# A nanobody against an ArsR-type helix-turn-helix protein

A methionine on one of the target's loops sits among the nanobody's side chains, where the framework meets CDR3. It belongs to an HTH arsR-type domain-containing protein from Candidatus Tenderia electrophaga. All structures and binding outcomes here come from prediction, not experiment.

Target sequence: MKSLGDALFTKTQQKVLGLLFNQPKMSFYTTEIMQLVNMGRGTVSRELDRLVATGVLKVSKKGNQIHYQADLNCPIYSELKSIVQKLSDFEDKYKRTSAQGISQTALKKLIKTYRINRLSLFGSAARGELSEDSDIDLLIEFENGQAPSLGEMIKLKDKFSRLFNGRNVDIATPTILNNPYRRKAIEKDMEVLYAA

Starting nanobody: EVQLVESGGGLVQTGGSLRLSCTASGSIFSSFLSGWYRQVPGTQYELVAGIRKDGSLIYEDSVKGRFTISRDNAKNTLYLQMNSLKPEDTGMYYCAGLRASTLRASWGQGTQVTVSS

Folding the sequences together gives this model.
């Protein structure tokens, strides 16, 4: 079954409008949009061109690059922003995890209790590509390399699952980076949530 | 959610300097894009200076050479050193960070910069 957004908009429209109208104060150039929505240049460029031509987006020039931004002068700006944000909230309920809403207080408590030196998100969650069935992949570095016992790791996994609104969490330690191909892939997409 | 608090704004004469600071309640400034935005009344927000995840820097043409962005990830703090200030630099300055994992930005509440003649 397709979502409400799919009934009204193409996938490209949803991703591009979602990015730009969820932070309408920001502007982005094409390669940033491609990276953030994980789509190719041709697809993104054609959509951006259409949205500029119809007055939904505006352009500005920064150095040698053209930046795109939601246009406050769009006649349906407020309505489109509201629609896009409601569709994004619906998607977040089913696809994107709680990472945007994780309690910083609870996170700091876990970091202190388990002596975490560095915590990173990687995989599909770090790329914003979670499906409803995808796990949250965490890379955790413990102080002095002293990982908790197996029993404590199970408890920690459960506590992180609660922090991520019940989603399943997979915890990796830095030994996963001993494989140079895994290291390259992980470090490319990795997003740091905490570093001492 | 990560909270951002700006400081360092104020009134300064043309040619003066200010240093803006933005402290975050959690790690955000090594994310996809972090930066300082300003709003001149009656206009949309514009990126003044930014730092991408790879460390590369972005400056608006009108501030290039006069403003310097930097960050201290251990302190969760983003800085903007503003030199040779002009009256057209007057505005409300906001820090922000965008995470690719959420496609959502966190914003501060802003700090006023006023440059007098």
């Amino acid at each position: 079954m397709k979502s409400l957004g799919d009934a009204l908009f193409t996938k490209t429209q949803q991703k591009v409008l979602g990015l730009l109208f969820n932070q309408p104060k920001m502007s982005f150039y094409t390669t940033e949009i491609m990276q953030l929505v994980n789509m190719g240049r041709g697809t993104v460029s054609r959509e951006l061109d259409r949205l500029v031509a119809t007055g939904v987006l505006k352009v500005s020039k920064k150095g040698n690059q053209i930046h795109y931004q939601a246009d406050l002068n769009c006649p349906i700006y407020s309505e489109l922003k509201s629609i896009v944000q409601k569709l994004s909230d619906f998607e977040d309920k089913y696809k994107r995890t709680s990472a945007q809403g994780i309690s910083q207080t609870a996170l700091k408590k876990l970091i202190k209790t388990y002596r975490i030196n560095r915590l990173s998100l990687f995989g599909s969650a770090a790329r914003g590509e979670l499906s409803e069935d995808s796990d949250i992949d965490l890379l955790i570095e413990f102080e002095n390399g002293q990982a908790p016992s197996l029993g404590e790791m199970i408890k920690l996994k459960d506590k992180f699952s609660r922090l991520f609104n019940g989603r399943n969490v997979d915890i990796a330690t830095p030994t996963i980076l001993n494989n140079p191909y895994r290291r390259k892939a992980i470090e490319k997409d990795m997003e740091v949530l905490y570093a001492a | 959610e990560v909270q951002l608090v700006e400081s360092g704004g104020g009134l300064v004469q043309t040619g003066g300097s200010l240093r803006l600071s933005c402290t975050a309640s959690g790690s955000i400034f090594s994310s996809f894009l972090s930066g300082w935005y300003r709003q001149v009344p009656g206009t949309q927000y514009e990126l003044v200076a930014g730092i991408r995840k790879d460390g590369s820097l972005i400056y608006e043409d009108s501030v290039k050479g006069r403003f310097t962005i930097s960050r201290d990830n251990a302190k969760n703090t983003l800085y903007l050193q503003m030199n040779s200030l002009k009256p057209e630099d007057t505005g409300m300055y906001y820090c922000a960070g965008l995470r690719a994992s959420t496609l959502r930005a966190s914003w501060g509440q802003g700090t006023q910069v006023t440059v007098s003649s």

Numbering is sequential along each chain, not by an antibody scheme. The methionine is target M26, and the starting nanobody is the current lead.

## CDR3 and the neighboring loops

With G to E at position 97, at the base of CDR3, computed binding is essentially unchanged. Neither residue holds a lasting contact with the target. The nanobody settles differently, trading some contacts elsewhere for a salt bridge between its R104 and target D89, and the mutation is not kept.

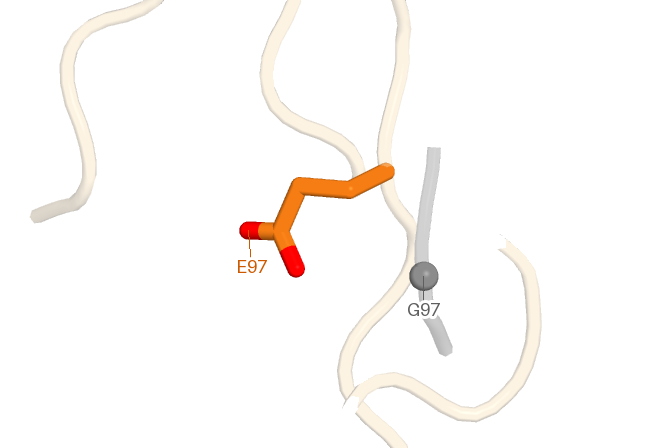
G to E at position 97, with the old side chain gray and the new one orange; target residues, blue in these close-ups, are too distant to appear. Only one of the repeated predictions is pictured each time, with dashes for its possible hydrogen bonds; some don't hold up in repeat predictions, and the text doesn't count them.

L to F at position 103 is expected to hurt. This CDR3 residue keeps its backbone hydrogen bond to target Q23 but loses the leucine's contact with target L36. The nanobody moves, and its S101 leaves target A126, so the ring may be too bulky here.

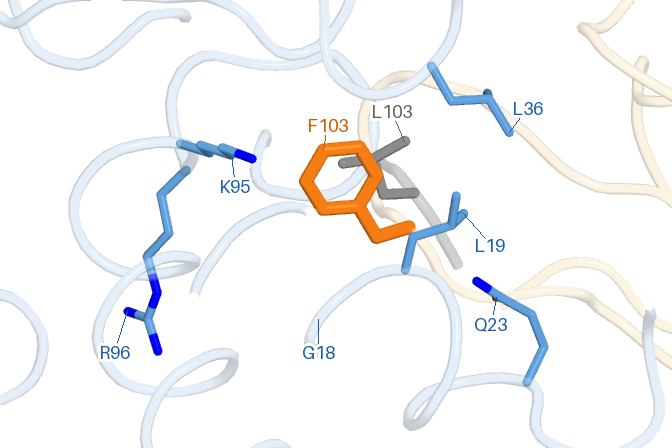
L to F at position 103, with target L19, Q23, L36, K95 and R96.

Computed binding goes down with F to L at position 32, in CDR1. The phenylalanine lies across E32, Q35 and L36 of a target helix, whereas leucine reaches only L36 and the nanobody repositions. A broad ring probably covers this helical surface better.

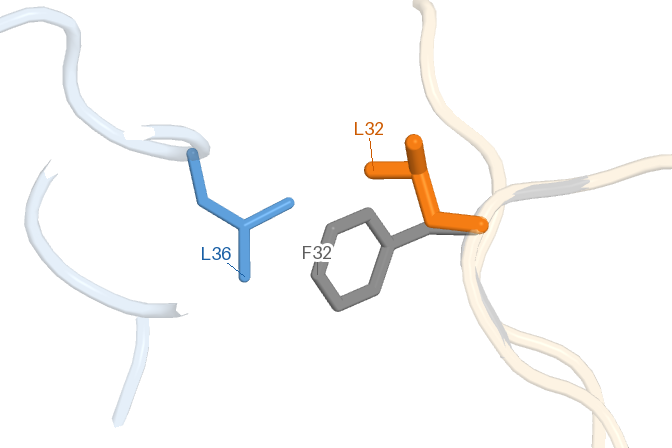
F to L at position 32 beside target L36, with the old binder laid onto the new pose.

I to R at position 58, in CDR2, makes little predicted difference. Isoleucine only grazes target E32, while arginine forms a salt bridge with it and both hydrogen-bonds to and rests against target Y29. However, the nanobody shifts and its R52 stops leaning on Y29, so the gains may just offset losses. The current lead stays.

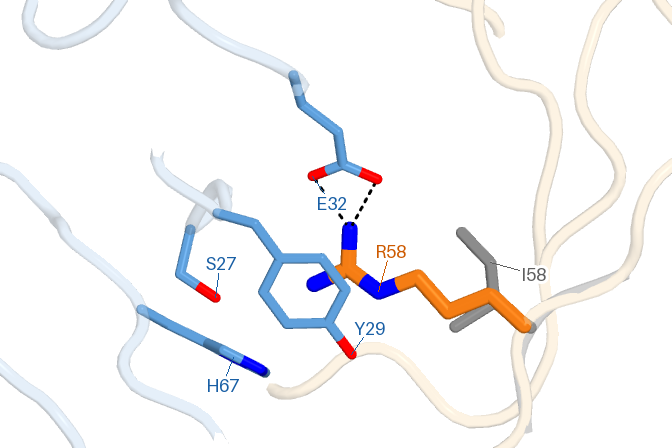
I to R at position 58 with target S27, Y29, E32 and H67, the old binder laid onto the new pose.

G to P at position 97 is predicted to destabilize the complex. The glycine has no regular partner on the target, and the mutant cannot be placed reliably. Since glutamate is tolerated here, the likely problem is proline's constraint on the backbone entering CDR3.

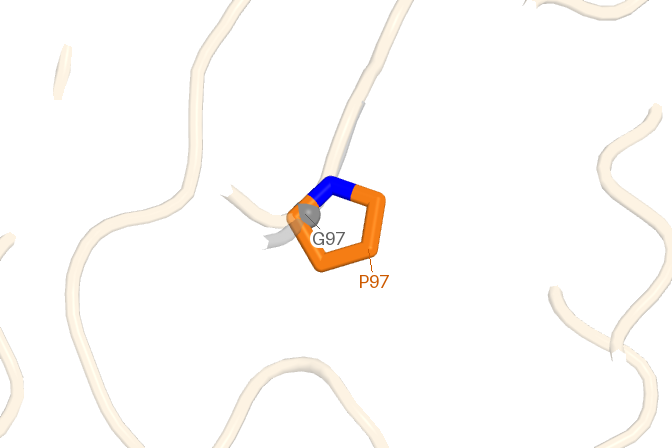
G to P at position 97, the mutant laid onto the earlier pose, with no target residue near enough to draw.

Computed binding holds about level with S to F at position 31, in CDR1. Serine only brushes target E191, and the ring finds no lasting partner as the nanobody shifts. The mutation is set aside.

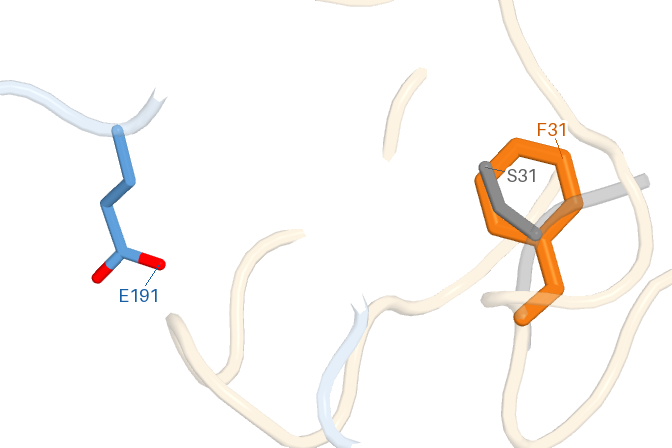
S to F at position 31, with target E191.

R to M at position 104 is also expected to be roughly neutral and is not kept. Methionine preserves this CDR3 position's contact with target N22 but gives up the salt bridge to target D92. New hydrogen bonds, from binder R52 to target Q65 and binder S101 to target E191, may compensate.

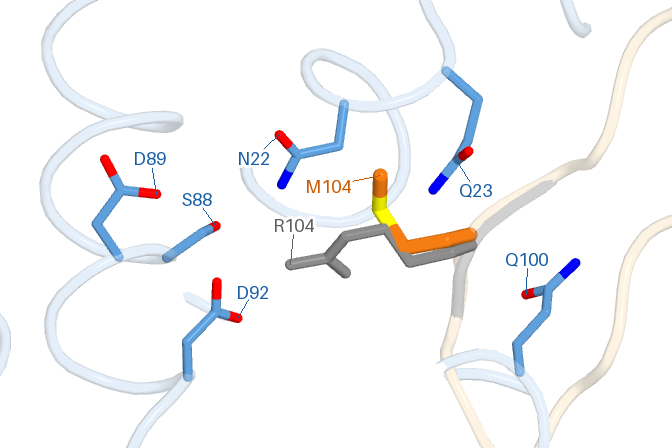
R to M at position 104, with target N22, Q23, S88, D89, D92 and Q100.

Together, S to Q at position 101 and A to H at position 105 send computed binding sharply down. In the current lead, these small CDR3 residues touch target A126 and M26, respectively, and their backbones hydrogen-bond to target E191 and Q23. The mutant has no dependable placement. Crowding is plausible, but neither mutation can be singled out.

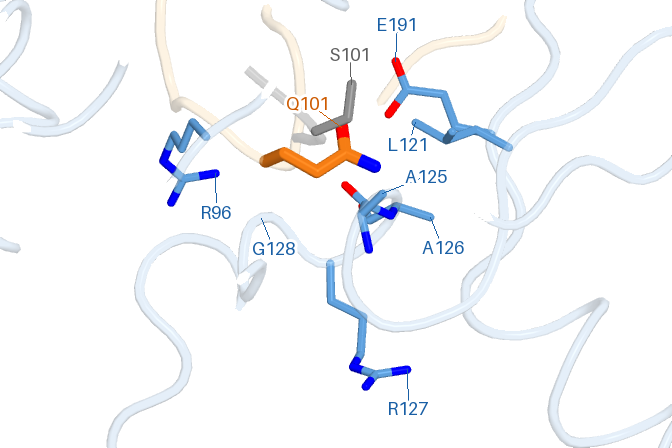
S to Q at position 101, the mutant laid onto the earlier pose, with target A125, A126, R127 and E191.

Pairing S to R at position 27, in CDR1, with S to N at position 101 is expected to hurt. The serines originally lie against target L193 and A126, respectively, and the mutant's placement is too uncertain to read new contacts. Position 101 may have little room, though the arginine could also be responsible.

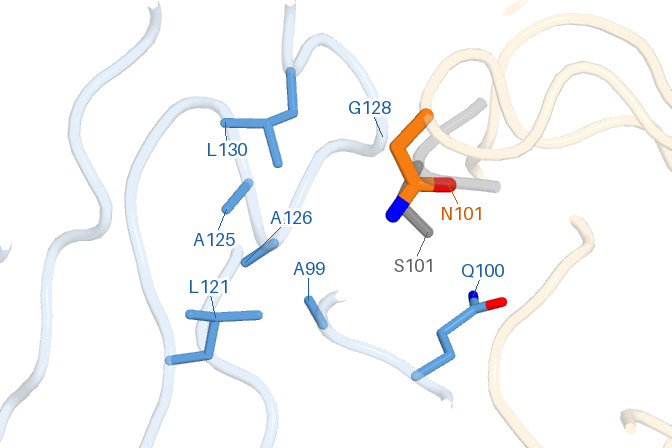
S to N at position 101, with target Q100, L121, A125, A126 and G128.

## The surface around target F28 and E32

R to P at position 52 is predicted to destabilize the complex severely. This CDR2 arginine rests against target Y29 and forms a salt bridge with target E32, and the mutant yields no trustworthy arrangement. Proline removes the charge and reach, and may also distort the loop.

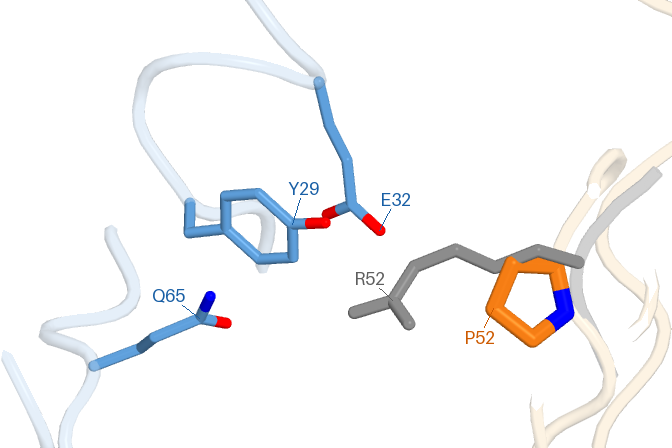
R to P at position 52, the mutant laid onto the earlier pose, with target Y29, E32 and Q65.

L to K at position 33, in CDR1, is predicted to stabilize the complex. Leucine has no consistent target partner, but lysine runs along target F28, forms a salt bridge with target E32 and hydrogen-bonds to the backbone of target S27. A long nonpolar stem with a positive tip seems well matched to an aromatic ring beside an acid. This mutant becomes the current lead.

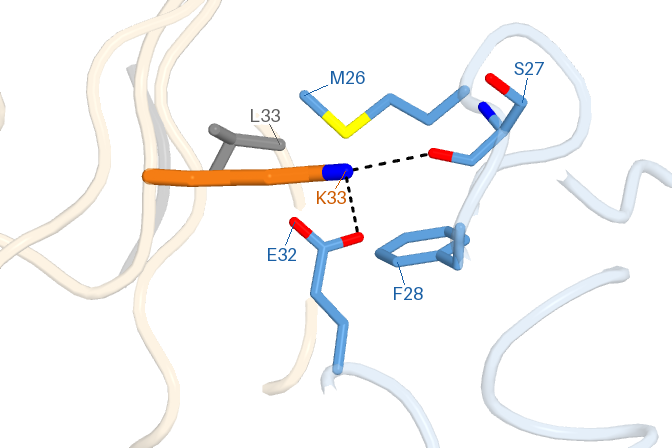
L to K at position 33, with target M26, S27, F28 and E32.

Computed binding goes down when F to L at position 32 is combined with I to W at position 58. Leucine again keeps only target L36. Tryptophan settles against target K62, which isoleucine only skims, but the nanobody moves and its R52 loses the salt bridge to target E32. Because the leucine is unfavorable alone, the tryptophan's own effect is unclear.

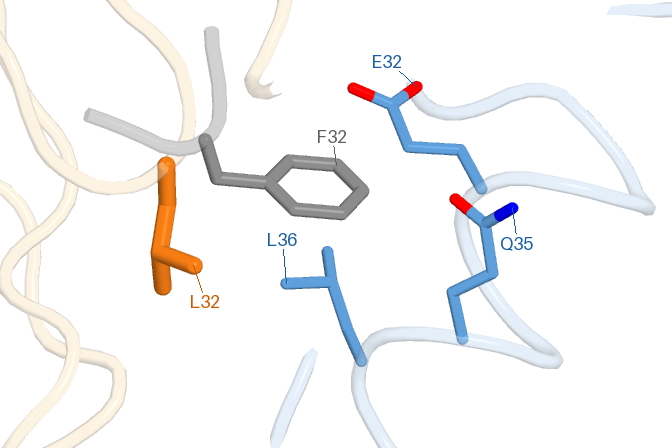
F to L at position 32, with target E32, Q35 and L36.

## CDR3 around target L36

L to F at position 98 is expected to help. Leucine already touches target M26, F28 and L36, and phenylalanine keeps these while extending to target L19 and Q23. The ring probably fills this largely hydrophobic patch more completely. Binder K33 also gains contact with target M26, and the current lead now carries K33 and F98.

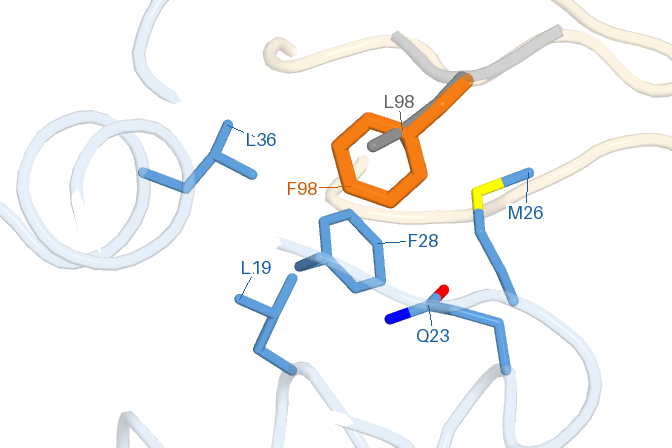
L to F at position 98, with target L19, Q23, M26, F28 and L36.

With A to L at position 100 and L to Q at position 103, computed binding goes up. Leucine 100 lies against target A126 and R127, which alanine only approaches. Glutamine 103 exchanges the old nonpolar contact with target L36 and backbone bond to target Q23 for hydrogen bonds to the backbones of target L36 and R127. Either mutation could drive the gain, which comes despite binder S25 and S27 losing their contacts. Both join the current lead.

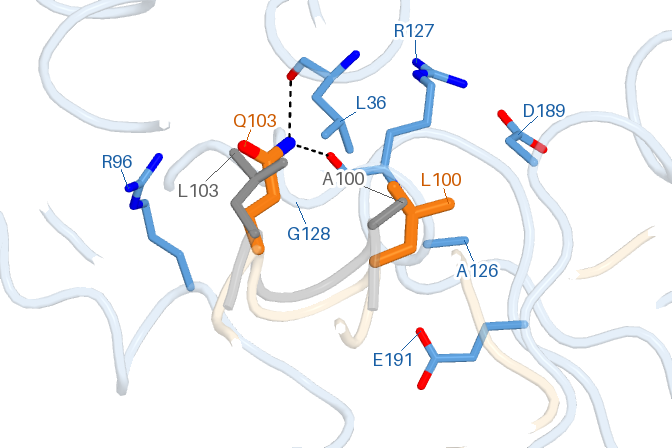
A to L at position 100 and L to Q at position 103, with target L36, A126, R127 and E191.

F to I at position 98 is expected to hurt badly. Isoleucine retains target M26, F28 and L36 but, like the original leucine, misses target L19 and Q23. Elsewhere, binder Y37 loses its hydrogen bond to the target S27 backbone, and binder E46 its salt bridge to target K58. The ring's reach may therefore help seat the framework too, and F98 stays.

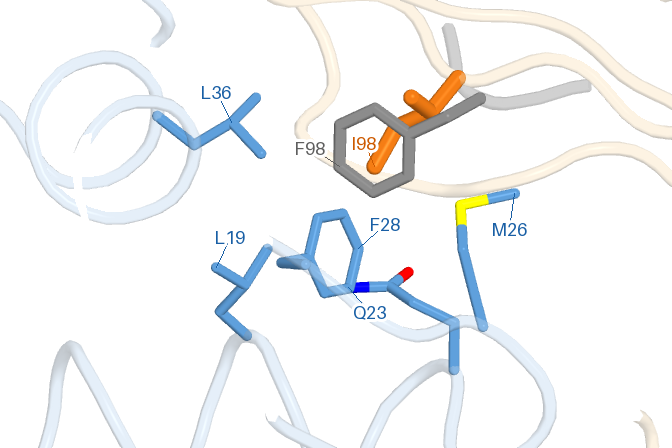
F to I at position 98, with target L19, Q23, M26, F28 and L36.

## What the target wants

The best design carries K33, F98, L100 and Q103. Its computed binding is far above that of the start, and its interface is predicted with confidence.

Final nanobody: EVQLVESGGGLVQTGGSLRLSCTASGSIFSSFKSGWYRQVPGTQYELVAGIRKDGSLIYEDSVKGRFTISRDNAKNTLYLQMNSLKPEDTGMYYCAGFRLSTQRASWGQGTQVTVSS

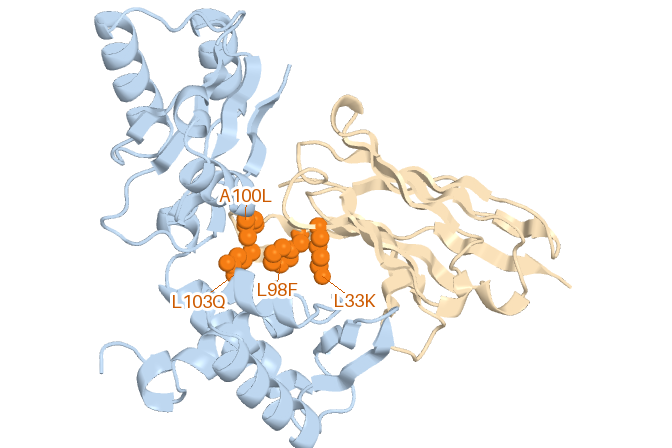
The final complex, with the target pale blue, the binder pale orange and the side chains that differ from the start as orange spheres.

The predictions favor aromatic rings at binder position 98, against the patch around target M26 and F28, and at position 32, across the helix bearing target L36. Binder Y37, A105 and W107 complete the enclosure of M26. Beside this core, they favor long, positively charged side chains at positions 33 and 52, facing target E32.

Further along CDR3, the favored design pairs leucine at 100 with a hydrogen-bonding glutamine at 103. It retains binder R99 and the small S101 against target E191, although serine's importance is never tested alone.

The predictions argue against proline at binder positions 52 and 97, smaller aliphatic side chains at 32 and 98, and phenylalanine at 103. Larger residues at 101 warrant caution, while the single mutations tried at 31, 58 and 104 bring no clear computed benefit.